Editing an antibody against a flatworm TPR protein

The target was a TPR_REGION domain-containing protein from the flatworms (Platyhelminthes), possibly just one domain of it. The site was a largely helical surface near the start of the chain, and the binder was an antibody Fv.

Target sequence: MGRFTIAAKHHMTIAEIYETVLGDMNEAVRHYEQAADYYKGEESNSSAMKCQLMVAQLSAQAGQYDKAAHIFEEAGNYAMDNKLLKYGAKDHFFKATICHFCVDIINGQKALQSYMEAFPMFADSRECALMKKLSEALEQENVEAFTSAVQDYDTITRLDPWITSLLLKLKKTMADEEDIT

Starting binder: VH: DVQLQESGPSLVKPSQTLSLTCSVTGDSVSRRSWSWIRKFPGNRLEYMGYVSLTLRLQYNPSLKSRISITRDTSKNQYYLDLNSVTTEDTATYYCANAAGDYWGQGTLVTVSA VL: DIVLTQSPATLSVTPGNSVSLSCRASQSVDKFLHWYQQKSHESPRLLIKYASERVSGIPSRFRGRGRGTRFRLSINSVETEDFGMYFCQQIYSPNLTFGGGTKLEIK

Backbone model:
Amino acid sequence: MGRFTIAAKHHMTIAEIYETVLGDMNEAVRHYEQAADYYKGEESNSSAMKCQLMVAQLSAQAGQYDKAAHIFEEAGNYAMDNKLLKYGAKDHFFKATICHFCVDIINGQKALQSYMEAFPMFADSRECALMKKLSEALEQENVEAFTSAVQDYDTITRLDPWITSLLLKLKKTMADEEDIT
Amino acid sequence: DVQLQESGPSLVKPSQTLSLTCSVTGDSVSRRSWSWIRKFPGNRLEYMGYVSLTLRLQYNPSLKSRISITRDTSKNQYYLDLNSVTTEDTATYYCANAAGDYWGQGTLVTVSA
Amino acid sequence: DIVLTQSPATLSVTPGNSVSLSCRASQSVDKFLHWYQQKSHESPRLLIKYASERVSGIPSRFRGRGRGTRFRLSINSVETEDFGMYFCQQIYSPNLTFGGGTKLEIK
């Protein structure tokens, strides 16, 4: 029997408790990371990847954008070279790009260009088109263009709530101007 | 110092919707998971459900068709809606963080014609 | 659903004596069991989290132990302020549940 699989499932259950009921993102991440290690020990790479993507998502939600961007980028690079996984690579690069923009606009623009060059399927995607529009809106401090681009995408392809929350944080970096002055 | 306060009607007629608000101070509603609990006459506690900080919803299966929990970060509040109430829904309703550290004072809601 | 069965339903004790309250889960909840105290006209107060970790400010006479399906809350040298209801709660399953409670009353 897979003793590592039993341990991995135990850590997955604990991670979910910390993520949901206890609201402790650091402990949730730690247990997802441990679960990934146990799944790798059982050569269950699909389950290990799932855990790592949860680590990236929770890290982004906790404001650790650089860590999250790195993990999503690695997942995208791995997936684009894997014939079974390549169709998911664009979503990984999408999330990595958002995280890079949350670090700063220049970092995000460099990452976006790099991913377009590395993976044509991403370059042709609706996700990449959105990121180009958001890049331009951020550069011009155009809050209305930013909001409209996100709404147009969300109308056709519903964004996960945590992505929407992250994009809202990014929108707010364009500074809250005093209307009256 | 997180503080919670329930607000809403103390009397609701059968078949109506019970709507309660929990106002949160001392922290952002987006940083924790939030729950509703009720205490029936006879000292029985029932966990009604929660909304997680990652926006996952979990409802007590016995209430699943009638319950909705939502939150509003701009007002720093979260809400309970319980549809089609009966006299059996008469209870003291508490808001609390899901980890159980912080509780409101509770509000008695009576369902009566 | 994970059912939590608390026993006894009522426990009468003379102040100064020690008591032990039982909570049994219908399936394993690992260490993810909490204990609450609720006095009349008050909100529940978290005493013990994760089966054995006392919450800050809770007197050392309260002690929790157990793992899996069987849990106990001990109160050494019960004080008059300790009388009231005690509930266990599991947070292991997504559908969180409470036990039926134990009333601690003066003998």

Every structure and effect on binding here came from a prediction model, and none was measured. Numbering runs sequentially along each chain. Binder residues carry VH or VL, and the others belong to the target.

At the outset, the VH loops lay against Glu19 through Met25 and reached Pro161, while the VL loops covered Thr13, Ile14, Ile17, Val21 and Leu22. Each round edited the best design so far, called the template, and was compared with it.

The first round changed VH Ser52 to Arg and VH Ala98 to Gly, and predicted affinity fell sharply. The original residues had rested against Thr20 and Val21 respectively, but the variant could not be placed reliably. Arginine may have crowded the interface, or glycine may have loosened CDR-H3.

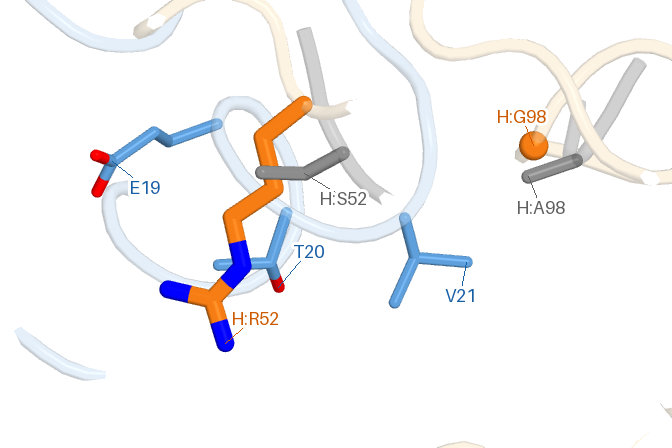
VH Ser52 to Arg and VH Ala98 to Gly near Glu19, Thr20 and Val21, with old side chains gray, new ones orange and target residues blue. In every panel, a dashed line is a polar contact in that particular model; the discussion ignores those that don't recur across predictions.

When VH Ser52 to Arg was introduced with VH Leu53 to Ala, modelled binding weakened greatly. Again no dependable pose emerged. The shared arginine suggested limited room beside Thr20, although trimming VH Leu53, which had touched Gly23 and Met25, could also have contributed.

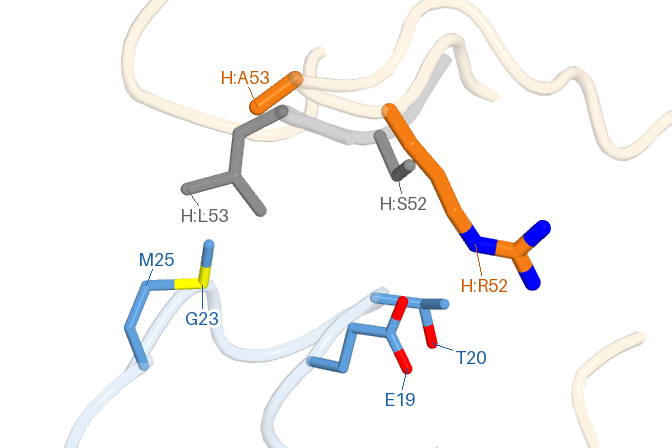
VH Ser52 to Arg and VH Leu53 to Ala, overlaid on the template's pose near Glu19, Thr20, Gly23 and Met25.

Next came VH Tyr50 to Arg with VL Tyr92 to Ala, which left predicted binding essentially unaffected. Arginine kept the tyrosine's contacts with Thr20 and Val21 and hydrogen-bonded to Thr20. Alanine only grazed Thr13, where the ring had rested, and VL Phe32 lost Ile14 and Ile17. Gains and losses may have cancelled, and the template stayed.

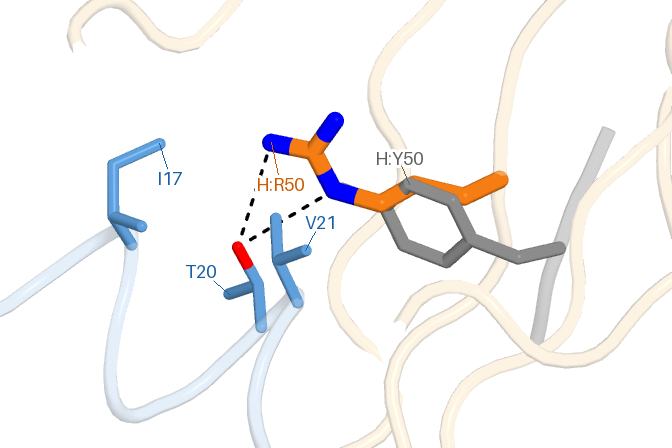
VH Tyr50 to Arg near Ile17, Thr20 and Val21.

With VL Asp30 to Glu and VL Tyr50 to Asp, the binder's predicted affinity rose. In CDR-L1, aspartate had scarcely reached His10, whereas glutamate, one carbon longer, lay against it and formed a hydrogen bond. In CDR-L2, the new aspartate gave up tyrosine's contact with Leu22. Glutamate was thus the likelier source of the gain, though it was not tested alone. Both edits entered the template.

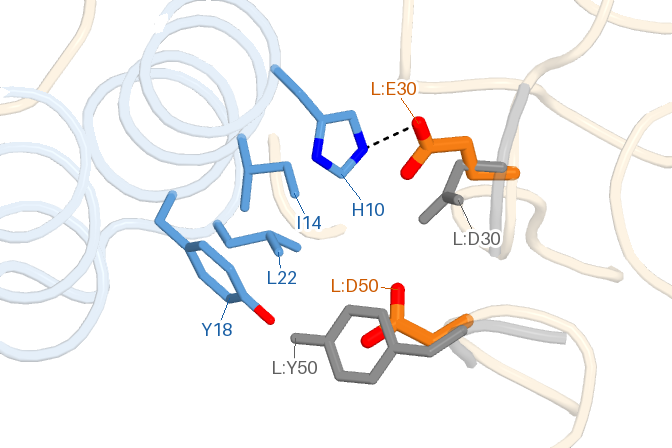
VL Asp30 to Glu and VL Tyr50 to Asp near His10, Ile14, Tyr18 and Leu22.

Introducing VH Ser33 to Gly and VH Ser52 to Ala left modelled binding about the same. Glycine lost serine's hydrogen bond to the Thr20 backbone, while alanine still touched Thr20. That bond therefore looked dispensable, as did the hydroxyl of VH Ser52. Neither edit was kept.

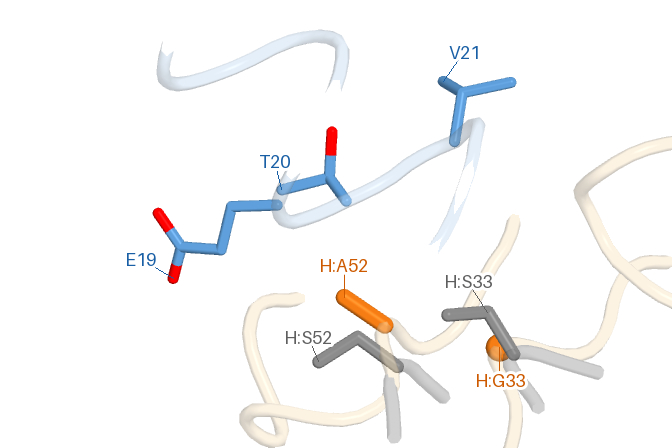
VH Ser33 to Gly and VH Ser52 to Ala near Glu19, Thr20 and Val21.

The following round examined VH Leu53 to Phe with VL Tyr92 to Arg, and predicted binding was diminished. Phenylalanine kept Met25 and traded Gly23 for Glu19. Arginine only brushed Thr13 and Ile17, where tyrosine had sat snugly, and VH Ala99 lost Leu22. A flexible, charged side chain may have been a poor substitute for the ring, but the two effects could not be separated.

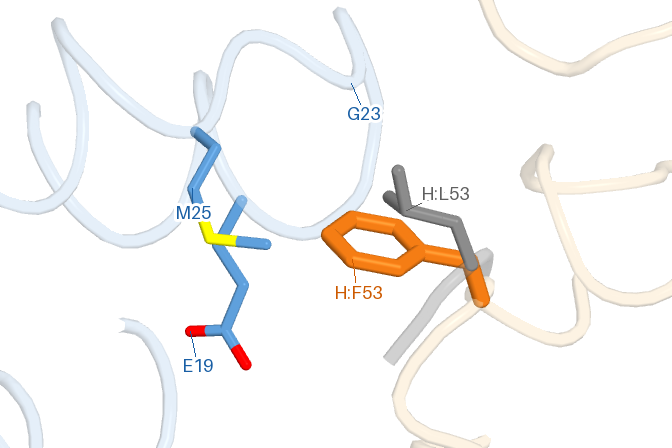
VH Leu53 to Phe near Glu19, Gly23 and Met25.

When the binder carried VH Ala99 to Lys and VL Tyr92 to Ser, its computed affinity dropped steeply. VH Ala99 had touched Leu22 and made a backbone-to-backbone hydrogen bond with Val21, but lysine hardly met either. Serine largely let go of Thr13 and Ile17. Since the earlier round that shrank VL Tyr92 had been neutral, a long, charged lysine on this hydrophobic patch was the stronger suspect.

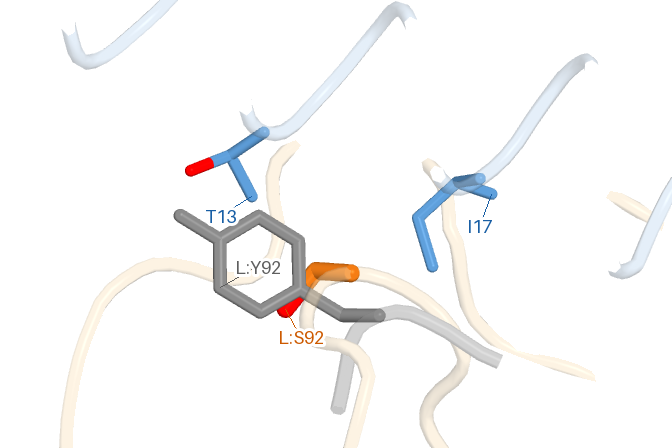
VL Tyr92 to Ser near Thr13 and Ile17.

Once VH Ser33 to Arg and VL Phe32 to Ile were introduced, predicted binding became far weaker. The serine had bonded to the Thr20 backbone and the ring had covered Ile14 and Ile17, but the variant had no trustworthy pose. Glycine had been tolerated in place of VH Ser33, so arginine's bulk or the missing ring seemed likelier causes than the lost bond.

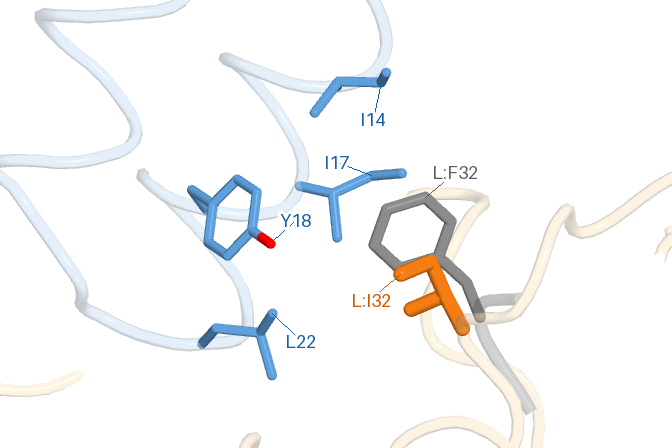
VH Ser33 to Arg's partner edit, VL Phe32 to Ile, overlaid on the template's pose near Ile14, Ile17, Tyr18 and Leu22.

VH Leu53 to Phe was then examined with VL Ile91 to Pro, and modelled binding was greatly diminished. This variant could not be positioned with confidence either. VH Leu53 had lain against Gly23 and Met25, while VL Ile91 had spanned Ile17, Val21 and Leu22. Proline may have both removed that hydrophobic cover and distorted CDR-L3.

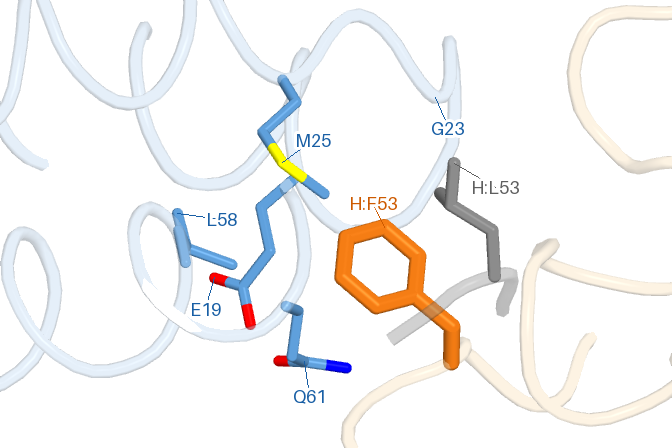
VH Leu53 to Phe near Glu19, Gly23, Met25, Leu58 and Gln61.

With VH Ala98 to Leu alone, predicted affinity fell a long way. Leucine touched Thr20 as well as alanine's partner Val21, and some contacts appeared elsewhere. However, VH Ala99 lost its backbone bond to Val21, and VH Tyr50 lost both Val21 and a hydrogen bond to Thr20. The larger side chain apparently wedged the core of the interface apart.

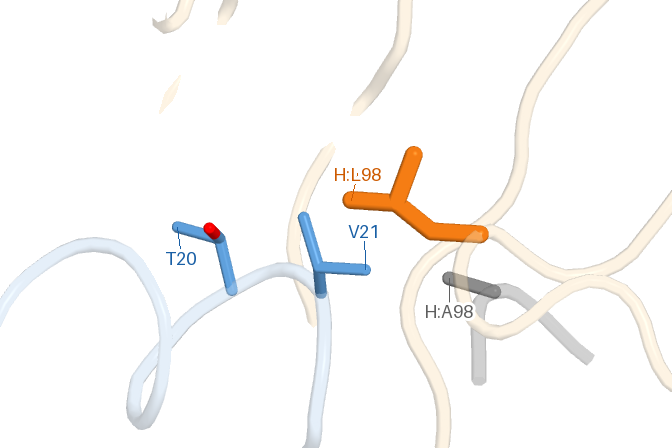
VH Ala98 to Leu near Thr20 and Val21.

When VL Asp50 to Leu and VL Leu96 to Ile went in, modelled binding improved. Aspartate had found no lasting partner, whereas leucine settled against Leu22, a natural hydrophobic match. VL Ile96 touched Val21 just as its predecessor had. Both edits joined the template.

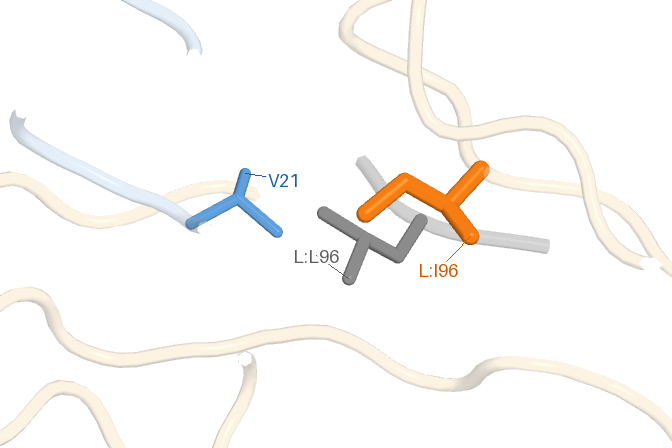
VL Leu96 to Ile near Val21.

The reversal VL Ile96 to Leu was examined next, and predicted binding was practically unchanged. Either isomer rested on Val21, which pointed to VL Leu50 as the source of the previous gain. The template kept isoleucine.

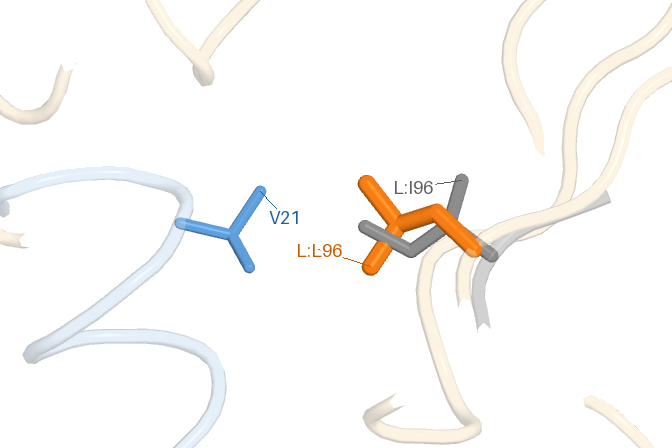
VL Ile96 to Leu near Val21.

With VH Leu55 to Phe in the binder, computed affinity rose. Leucine had touched Pro161, and phenylalanine reached Trp162 as well, while the backbone of VH Leu53 gained a hydrogen bond to Gln61. Aromatic rings tend to sit well against proline and tryptophan, which plausibly explained the gain. This edit was carried forward.

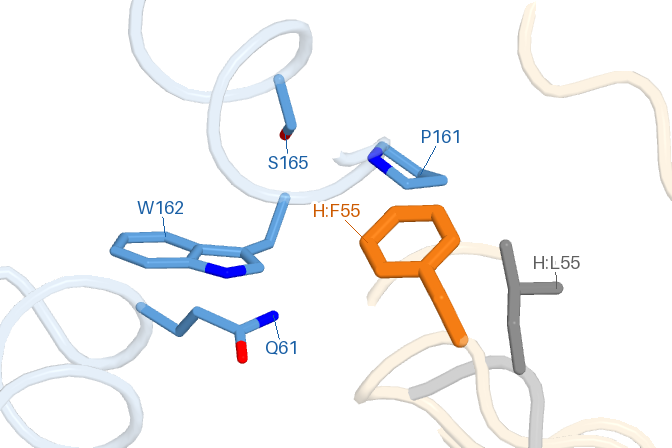
VH Leu55 to Phe near Gln61, Pro161, Trp162 and Ser165.

When VH Leu53 to Phe was introduced with VH Thr54 to Ser, predicted binding held steady. Phenylalanine added Glu19, Gly23 and Leu58 to leucine's Met25 contact. Serine kept threonine's hydrogen bond to Glu19 and added a backbone bond to Gln57, but VL Lys31 lost its bond to Tyr18. The extra contacts brought no net benefit, though they suggested that VH Phe53 was not inherently harmful. The template stayed.

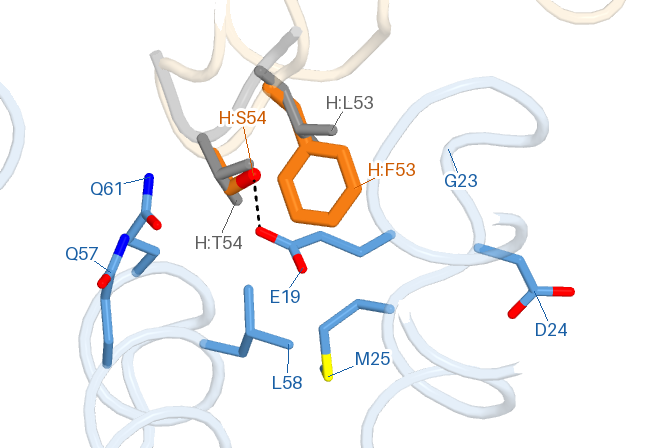
VH Leu53 to Phe and VH Thr54 to Ser near Glu19, Gly23, Met25, Gln57, Leu58 and Gln61.

The best design therefore differed from the start by VH Leu55 to Phe, VL Asp30 to Glu, VL Tyr50 to Leu and VL Leu96 to Ile. It was predicted to bind far better than the starting antibody, with a confidently modelled interface.

Final binder: VH: DVQLQESGPSLVKPSQTLSLTCSVTGDSVSRRSWSWIRKFPGNRLEYMGYVSLTFRLQYNPSLKSRISITRDTSKNQYYLDLNSVTTEDTATYYCANAAGDYWGQGTLVTVSA VL: DIVLTQSPATLSVTPGNSVSLSCRASQSVEKFLHWYQQKSHESPRLLIKLASERVSGIPSRFRGRGRGTRFRLSINSVETEDFGMYFCQQIYSPNITFGGGTKLEIK

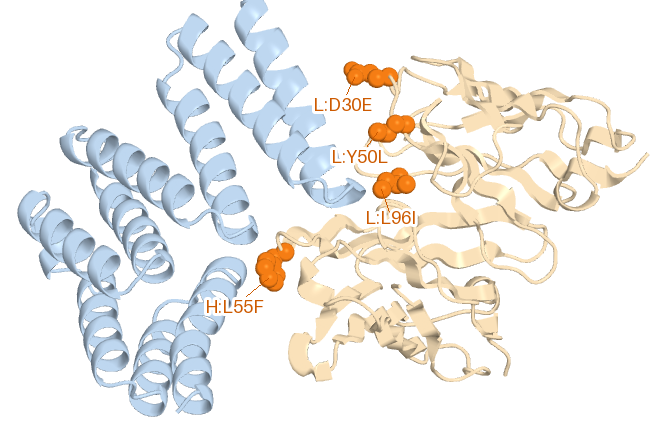
The final complex, with the target pale blue, the binder pale orange and side chains that differ from the start as orange spheres.

For this target, the predictions favored a close, hydrophobic fit around Ile17, Val21 and Leu22. That meant small residues at VH 98 and 99, preserving the backbone bond to Val21, and aliphatic ones at VL 50, 91 and 96, with leucine or isoleucine equally acceptable at VL 96. Rings at VL 32 and 92 covered Thr13, Ile14 and Ile17, while VH Tyr50, VH Thr54 and VH Arg56 supplied polar partners for Thr20 and Glu19. At the edges, the predictions favored phenylalanine at VH 55 against Pro161 and Trp162, and probably glutamate at VL 30 to reach His10. The clearest thing to avoid was added bulk at VH 98. Arginine at VH 33 or 52, lysine at VH 99 and proline at VL 91 also looked risky, though each was tried only alongside another edit.